Designing a minibinder against mouse natural cytotoxicity triggering receptor 1

The surface this binder covers is a stretch of beta strands and their connecting loops on an Ig-like domain of mouse natural cytotoxicity triggering receptor 1. Aromatic side chains lie across it, mixed with polar and charged groups. The binder is a helical protein of 88 residues. All structures here are computed, and every verdict on binding is a prediction from a modeled interface, not a measurement.

The target sequence is KPSIMVTNGNSVNIWCQGAQSASEYQLYFEGSFFALERPKPSRSMNKVRFFISQMTSHTAGIYTCFYQSGELWSKSSNPLKLVVT

The starting binder is SRALVRRLARRLIRRAREKGFDEFADNLSKNMDDRGVLVRSINFMSQIVRRDGDEEGQRLVRELKREVEEDPELRRARREVERAEAAQ

Predicted complex (target, then binder):
Amino acid sequence: KPSIMVTNGNSVNIWCQGAQSASEYQLYFEGSFFALERPKPSRSMNKVRFFISQMTSHTAGIYTCFYQSGELWSKSSNPLKLVVT
Amino acid sequence: SRALVRRLARRLIRRAREKGFDEFADNLSKNMDDRGVLVRSINFMSQIVRRDGDEEGQRLVRELKREVEEDPELRRARREVERAEAAQ
Repeated sequence: KPSIMVTNGNSVNIWCQGAQSASEYQLYFEGSFFALERPKPSRSMNKVRFFISQMTSHTAGIYTCFYQSGELWSKSSNPLKLVVT
Repeated sequence: SRALVRRLARRLIRRAREKGFDEFADNLSKNMDDRGVLVRSINFMSQIVRRDGDEEGQRLVRELKREVEEDPELRRARREVERAEAAQ
């Protein structure tokens, strides 16, 4: 599995790839809900960004995301492992 | 009621920031009226306080879960979250 090394205190963008019709994206950290983002109505986008301003040992770990299209939720994304140095 | 949801969210937000989860707290703060977000956020903190051996946080989570079960609308939201996550 790929992992990304992030210096303690630095920011990171986590991109969640979805679909044009997606109404909501949910980011999970270590298997539990962490955050949601809703695509802005003024733009048609097939992905969203989750921004973490300061990575620390508390937020290091495995992130996955899901998106909702209509009433159906996607399967989990490929996991992303963030390692803080 | 909305006041209850916000009151529970604020308690959770405070603990999350104390534990270094500012982005999680920010996301919950901007979604304070969403009962599903509150329930899911309680579940997140439940995992974290157990991982960390945070006894005070565990007491808070138990208290918040009790409040969720005592309110019909929050209990319904919890059931909906469970159903949704089972389908994922």

Each trial mutates the current lead, the best design so far, and is judged against it. Mutated residues always belong to the binder, and the partners they touch belong to the target.

What happens with Gln47→Ser and Ile48→Val together? Gln47 hydrogen bonds to the target's Ser32 and the backbone of Glu30, while Ile48 has no lasting contact. The pair is predicted to leave binding about the same, so the starting design remains the lead. Serine keeps the bond to Ser32 but loses the other, which suggests that this backbone bond is dispensable.

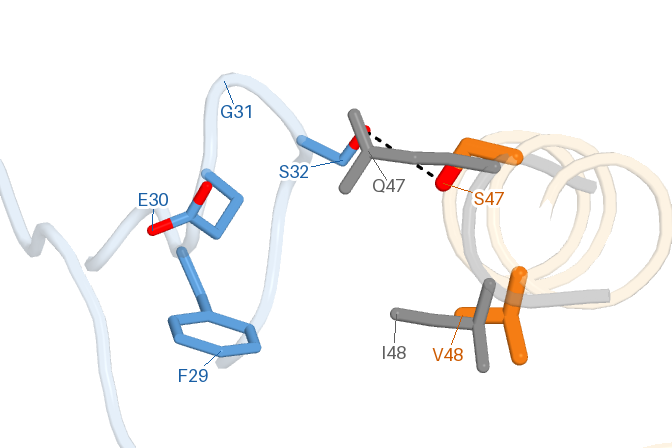
Gln47→Ser and Ile48→Val near the target's Glu30 and Ser32, with old side chains gray, new ones orange and target residues blue. Here and below, any dashes link polar atoms that lie close in one sampled model; the description keeps to bonds found in a majority of the models.

How does Gln88→Tyr fare at the binder's tip? The glutamine rests against the target's Phe66 and Trp73. This mutation is predicted to impair binding and is dropped. Tyrosine keeps both partners, touches Tyr28 and hydrogen bonds to Gln26, so the contacts do not explain the loss.

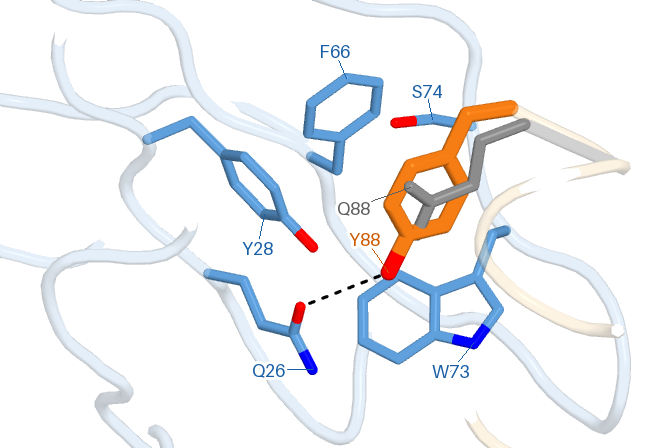
Gln88→Tyr among the target's Gln26, Tyr28, Phe66 and Trp73.

What about Phe24→Trp with Asp34→Asn? Phe24, in the second helix, lies against the target's Phe34, and the binder's Asp34 forms a salt bridge with Arg38. Together they are predicted to destabilize the complex severely, and no reliable bound arrangement emerges. The larger ring may not fit, or the lost charge may matter, but the trial cannot separate the two.

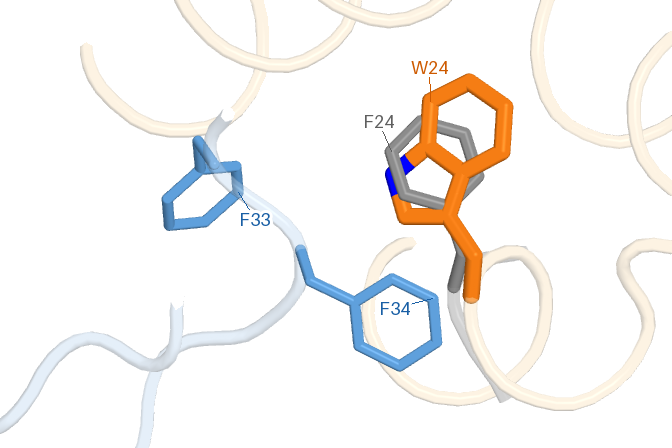
Phe24→Trp beside the target's Phe33 and Phe34.

What do Arg40→Thr and Gln47→His do to the third helix? Arg40 hydrogen bonds to the target's Gln26 and Tyr28 and leans on Phe33, while Gln47 bonds to Glu30 and Ser32. The pair is predicted to impair binding greatly, leaving the binder's placement uncertain. Threonine may be too short to cover Phe33, or histidine may sit awkwardly by Ser32.

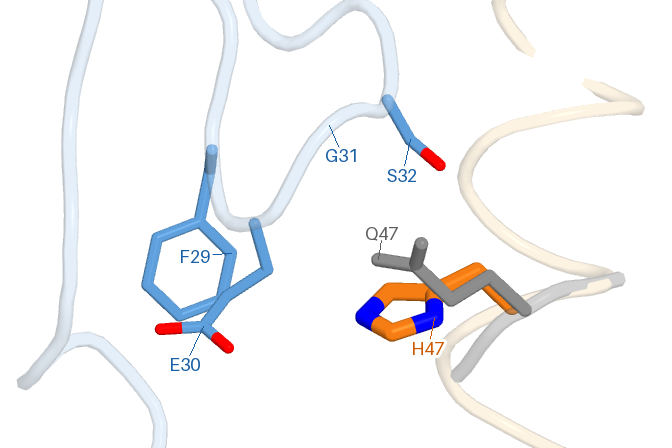
Gln47→His near the target's Phe29, Glu30, Gly31 and Ser32.

Does Lys19→Ile, in the first helix, make a difference? The lysine only grazes the target's His58. The swap is predicted to improve binding, and this design becomes the current lead. Isoleucine is just as marginal a partner for His58, so direct contacts offer no explanation. An effect on the binder's own packing is possible.

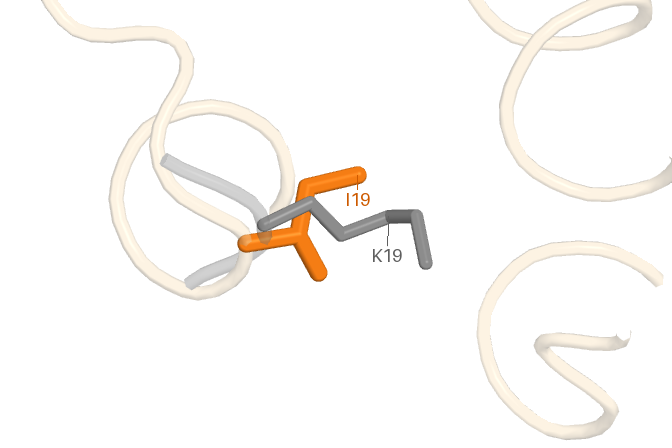
Lys19→Ile, with no target residue close enough to be drawn.

What follows from combining Phe44→Tyr and Gln88→Glu? Phe44 nestles among the target's Phe29, Ser32, Phe33 and Phe34. In the current lead, Gln88 touches Phe66 and hydrogen bonds to Tyr28. The combination is predicted to destabilize the complex badly, with no dependable docked structure. Burying a hydroxyl or placing a charge beside aromatic rings could each be costly.

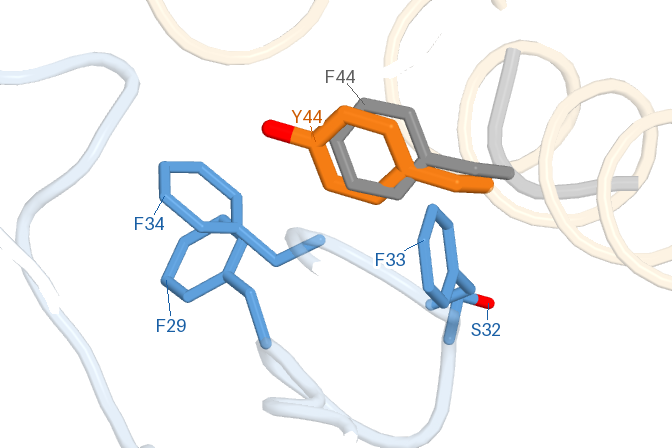
Phe44→Tyr among the target's Phe29, Ser32, Phe33 and Phe34.

How does the interface respond to Phe24→Asp? The mutation removes the ring that meets the target's Phe34. It is predicted to impair binding drastically, and the model cannot place the binder with confidence. A short, charged side chain probably leaves that hydrophobic surface poorly covered.

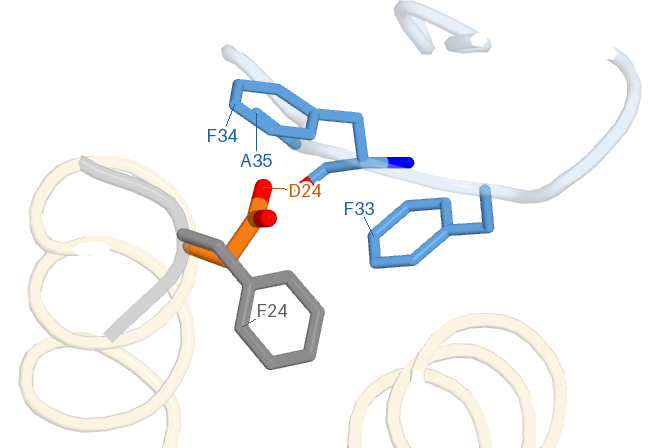
Phe24→Asp, laid onto the earlier design's pose, near the target's Phe33, Phe34 and Ala35.

What does Asn27→Asp do, one helical turn along? Asn27 touches the target's Ala35 and hydrogen bonds to the backbone of Leu36. Despite the similar shape, the change is predicted to destabilize the complex greatly, and no trustworthy pose remains. Aspartate lacks the amide's hydrogen bond donor and brings a negative charge near the target's Glu37, either of which could be responsible.

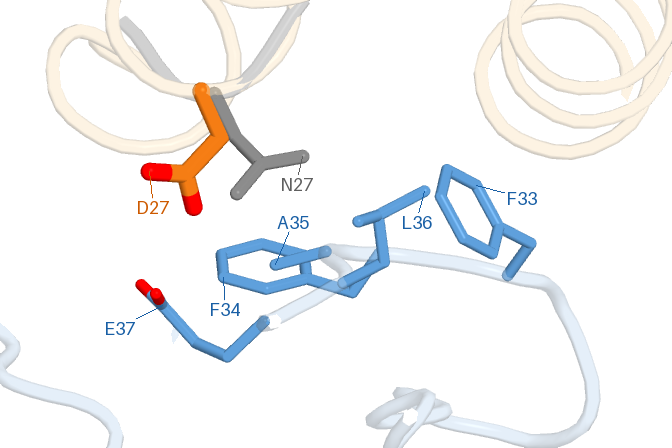
Asn27→Asp, laid onto the earlier design's pose, beside the target's Ala35, Leu36 and Glu37.

And Ile48→Pro? In the current lead, Ile48 just brushes the target's Phe29. Proline is predicted to impair binding and is not kept. It makes no lasting contact, and since it cannot donate a backbone hydrogen bond, it may disturb the helix that carries the binder's Phe44 and Gln47.

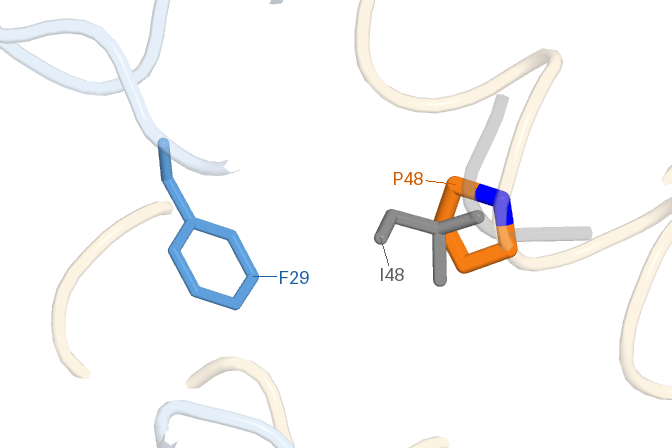
Ile48→Pro near the target's Phe29.

Where does Arg40→Leu take the design? Here Arg40 hydrogen bonds to the target's Gln26 and lies against both that residue and Phe33. The mutation is predicted to stabilize the complex, and it joins Ile19 in the current lead. Leucine touches only Phe33, and the binder's Val37 loses its contact with that ring. A nonpolar side chain may suit the ring well enough to outweigh the lost bond, and it has more reach than the threonine tried earlier in a pair.

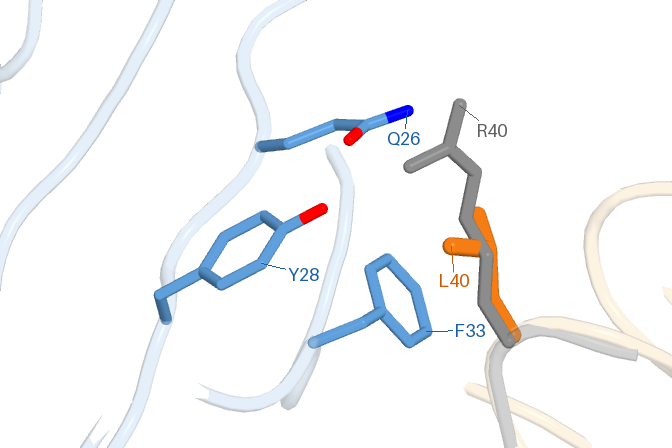
Arg40→Leu beside the target's Gln26, Tyr28 and Phe33.

What comes of pairing Phe24→Leu with Lys30→Glu? Phe24 covers the target's Phe34, and Lys30 forms a salt bridge with Glu37. The pair is predicted to impair binding severely, with no clear docking position. Reversing the charge could turn attraction into repulsion, though the missing ring might be enough by itself.

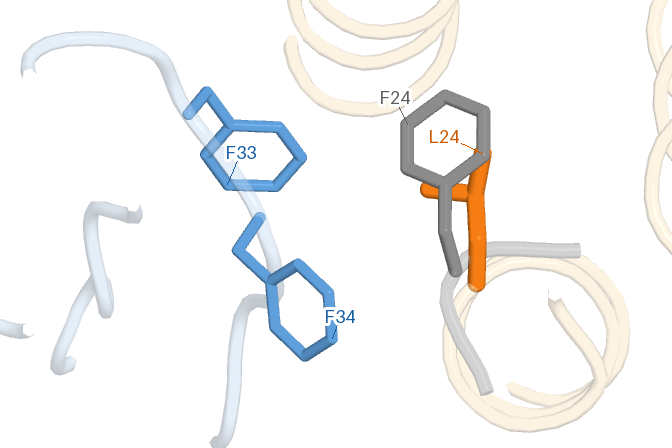
Phe24→Leu near the target's Phe33 and Phe34.

What does Phe24→Leu do alone? Only the side chain facing the target's Phe34 changes. This too is predicted to destabilize the complex severely, again without a reliable pose. Hydrophobicity alone seems insufficient here, and the flat ring probably matters. The previous trial therefore says little about the binder's Lys30.

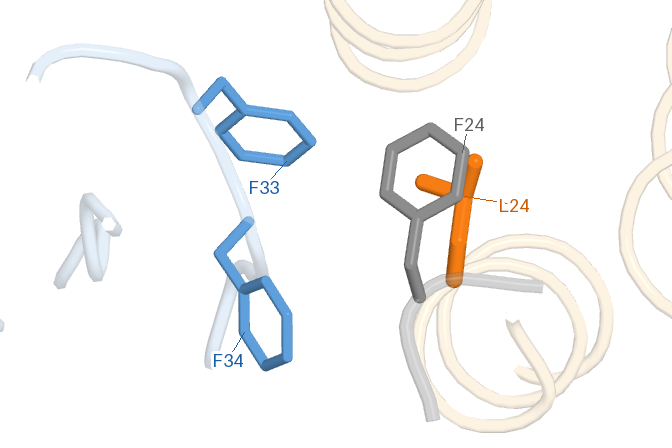
Phe24→Leu as a single mutation, beside the target's Phe33 and Phe34.

How does Gln88→Glu behave by itself? In the current lead, the glutamine contacts the target's Phe66 and Trp73. Glutamate is predicted to impair binding greatly. It keeps Phe66 but loses Trp73. Elsewhere the binder's Gln47 loses a bond to the target's Phe29 backbone, while Asn27 gains contact with Leu36 and Val37 with Phe33. A negative charge likely suits this aromatic patch poorly, which also leaves the effect of the earlier Phe44→Tyr unresolved.

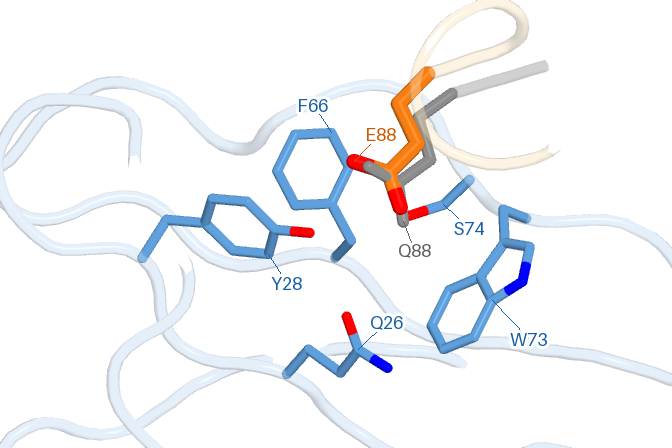
Gln88→Glu near the target's Tyr28, Phe66 and Trp73.

What if Glu23→Arg accompanies Phe24→Tyr? Glu23 touches the target's Phe34 and Ile52 and hydrogen bonds to the Ser53 side chain and the backbones of Ser53 and Gln54. Phe24 also meets Phe34. These mutations are predicted to destabilize the complex sharply, leaving the bound geometry unresolved. Arginine cannot accept hydrogen bonds as glutamate does, and tyrosine adds a hydroxyl at a sensitive position, so either could be the cause.

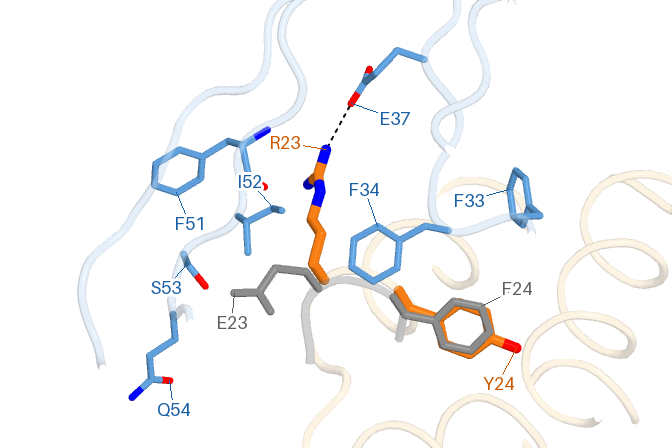
Glu23→Arg and Phe24→Tyr near the target's Phe34, Ile52, Ser53 and Gln54.

What does Glu23→Ser change? It shortens and neutralizes the side chain that reaches the target's Phe34, Ile52, Ser53 and Gln54. Binding is predicted to stay about level, and the current lead stands. Serine retains all those partners except Gln54, and the binder's Gln88 gains a bond to the target's Tyr28. Hydrogen bonding to Ser53 may matter more here than charge.

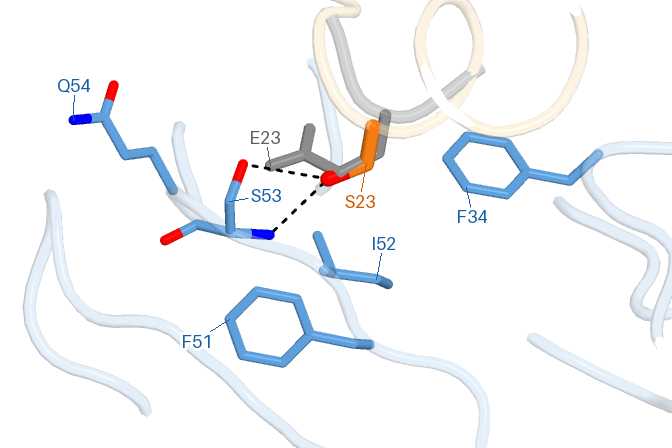
Glu23→Ser beside the target's Phe34, Ile52 and Ser53.

What is the effect of Gln88→Gly? It removes the side chain lying against the target's Phe66 and Trp73. The change is predicted to impair binding heavily. Glycine holds no steady contact, suggesting that this terminal residue is a real anchor.

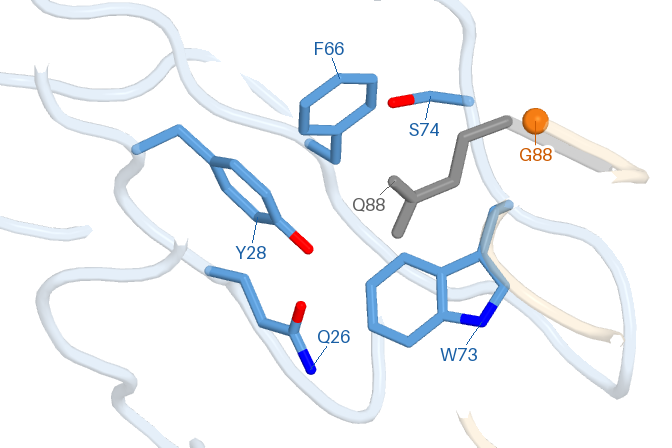
Gln88→Gly near the target's Phe66 and Trp73.

How does Phe44→Leu play out? Phe44 sits in the cluster formed by the target's Phe29, Ser32, Phe33 and Phe34. Leucine is predicted to destabilize the complex profoundly, and the binder has no convincing placement. The smaller side chain probably cannot reproduce the ring's fit among three phenylalanines.

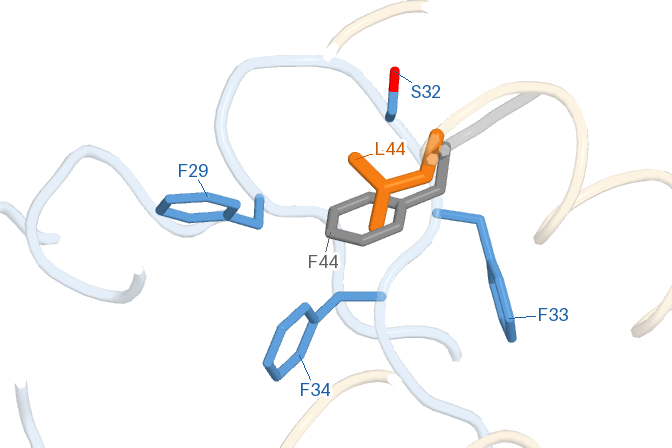
Phe44→Leu among the target's Phe29, Ser32, Phe33 and Phe34.

What about Glu23→Asp together with Gly36→Arg? Glu23 contacts the target's Phe34 and Ile52 through Gln54, while Gly36, in the third helix, has no regular partner. The pair is predicted to improve binding, and both mutations enter the current lead. Aspartate gives up Phe34 and Gln54 but keeps Ile52 and the bonds to Ser53. Arginine forms a salt bridge with the target's Glu24, though it also approaches the like-charged Arg38. The new bridge is a plausible contributor, but neither mutation is tested alone.

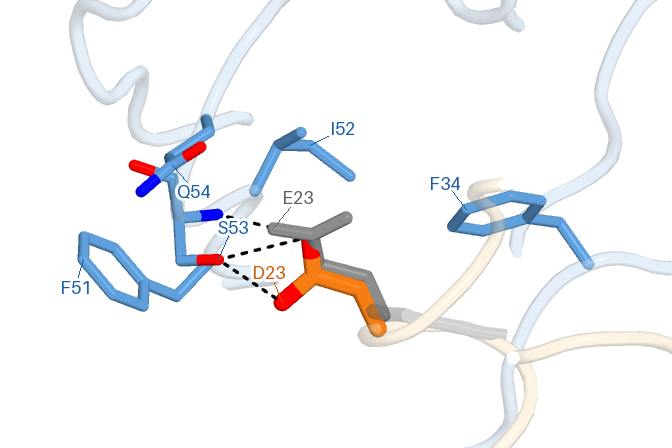
Glu23→Asp near the target's Phe34, Ile52, Ser53 and Gln54.

Do Ile19→Leu and Asp22→Ser shift anything? Ile19 skims the target's His58, and Asp22 has no steady partner. They are predicted to leave binding essentially unchanged and are not carried forward. Leucine also only skims His58 and serine gains no contact, consistent with both positions being peripheral.

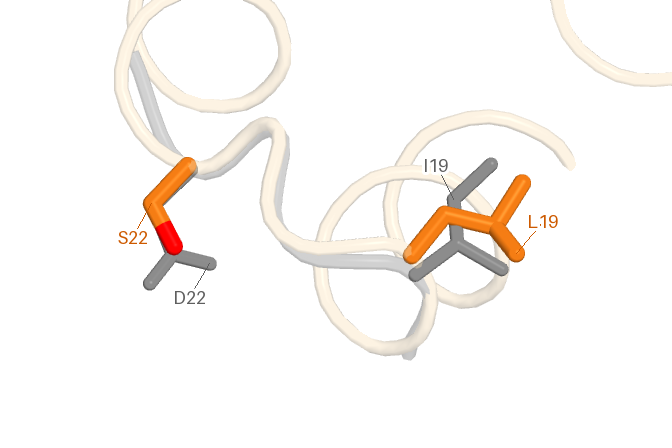
Ile19→Leu and Asp22→Ser, with no target residue close enough to be drawn.

The best design overall carries Lys19→Ile, Glu23→Asp, Gly36→Arg and Arg40→Leu. It is predicted to bind far better than the starting design, and its interface is modeled with confidence.

Its sequence is SRALVRRLARRLIRRAREIGFDDFADNLSKNMDDRRVLVLSINFMSQIVRRDGDEEGQRLVRELKREVEEDPELRRARREVERAEAAQ

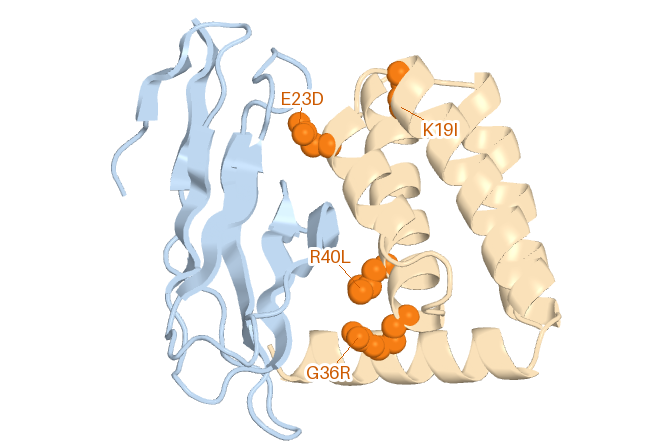
The final complex, with the target pale blue, the binder pale orange and side chains that differ from the start shown as orange spheres.

What does this target want from a binder? The predictions favor phenylalanine at binder positions 24 and 44, against the target's Phe34 and the cluster around it, with leucine at 40 covering Phe33. They favor neutral amides at 27, bonding to the target's Leu36 backbone, and at 88, resting on Phe66 and Trp73. Position 23 seems to want an oxygen-bearing side chain that can bond to the target's Ser53, and isoleucine is preferred to lysine at 19 for unclear reasons. The binder's Lys30, Asp34 and Arg36 complement the target's Glu37, Arg38 and Glu24, although none is tested in isolation.

The predictions argue against leucine in place of either key phenylalanine, negative charge at binder positions 24, 27 or 88, glycine or tyrosine at 88, and proline at 48.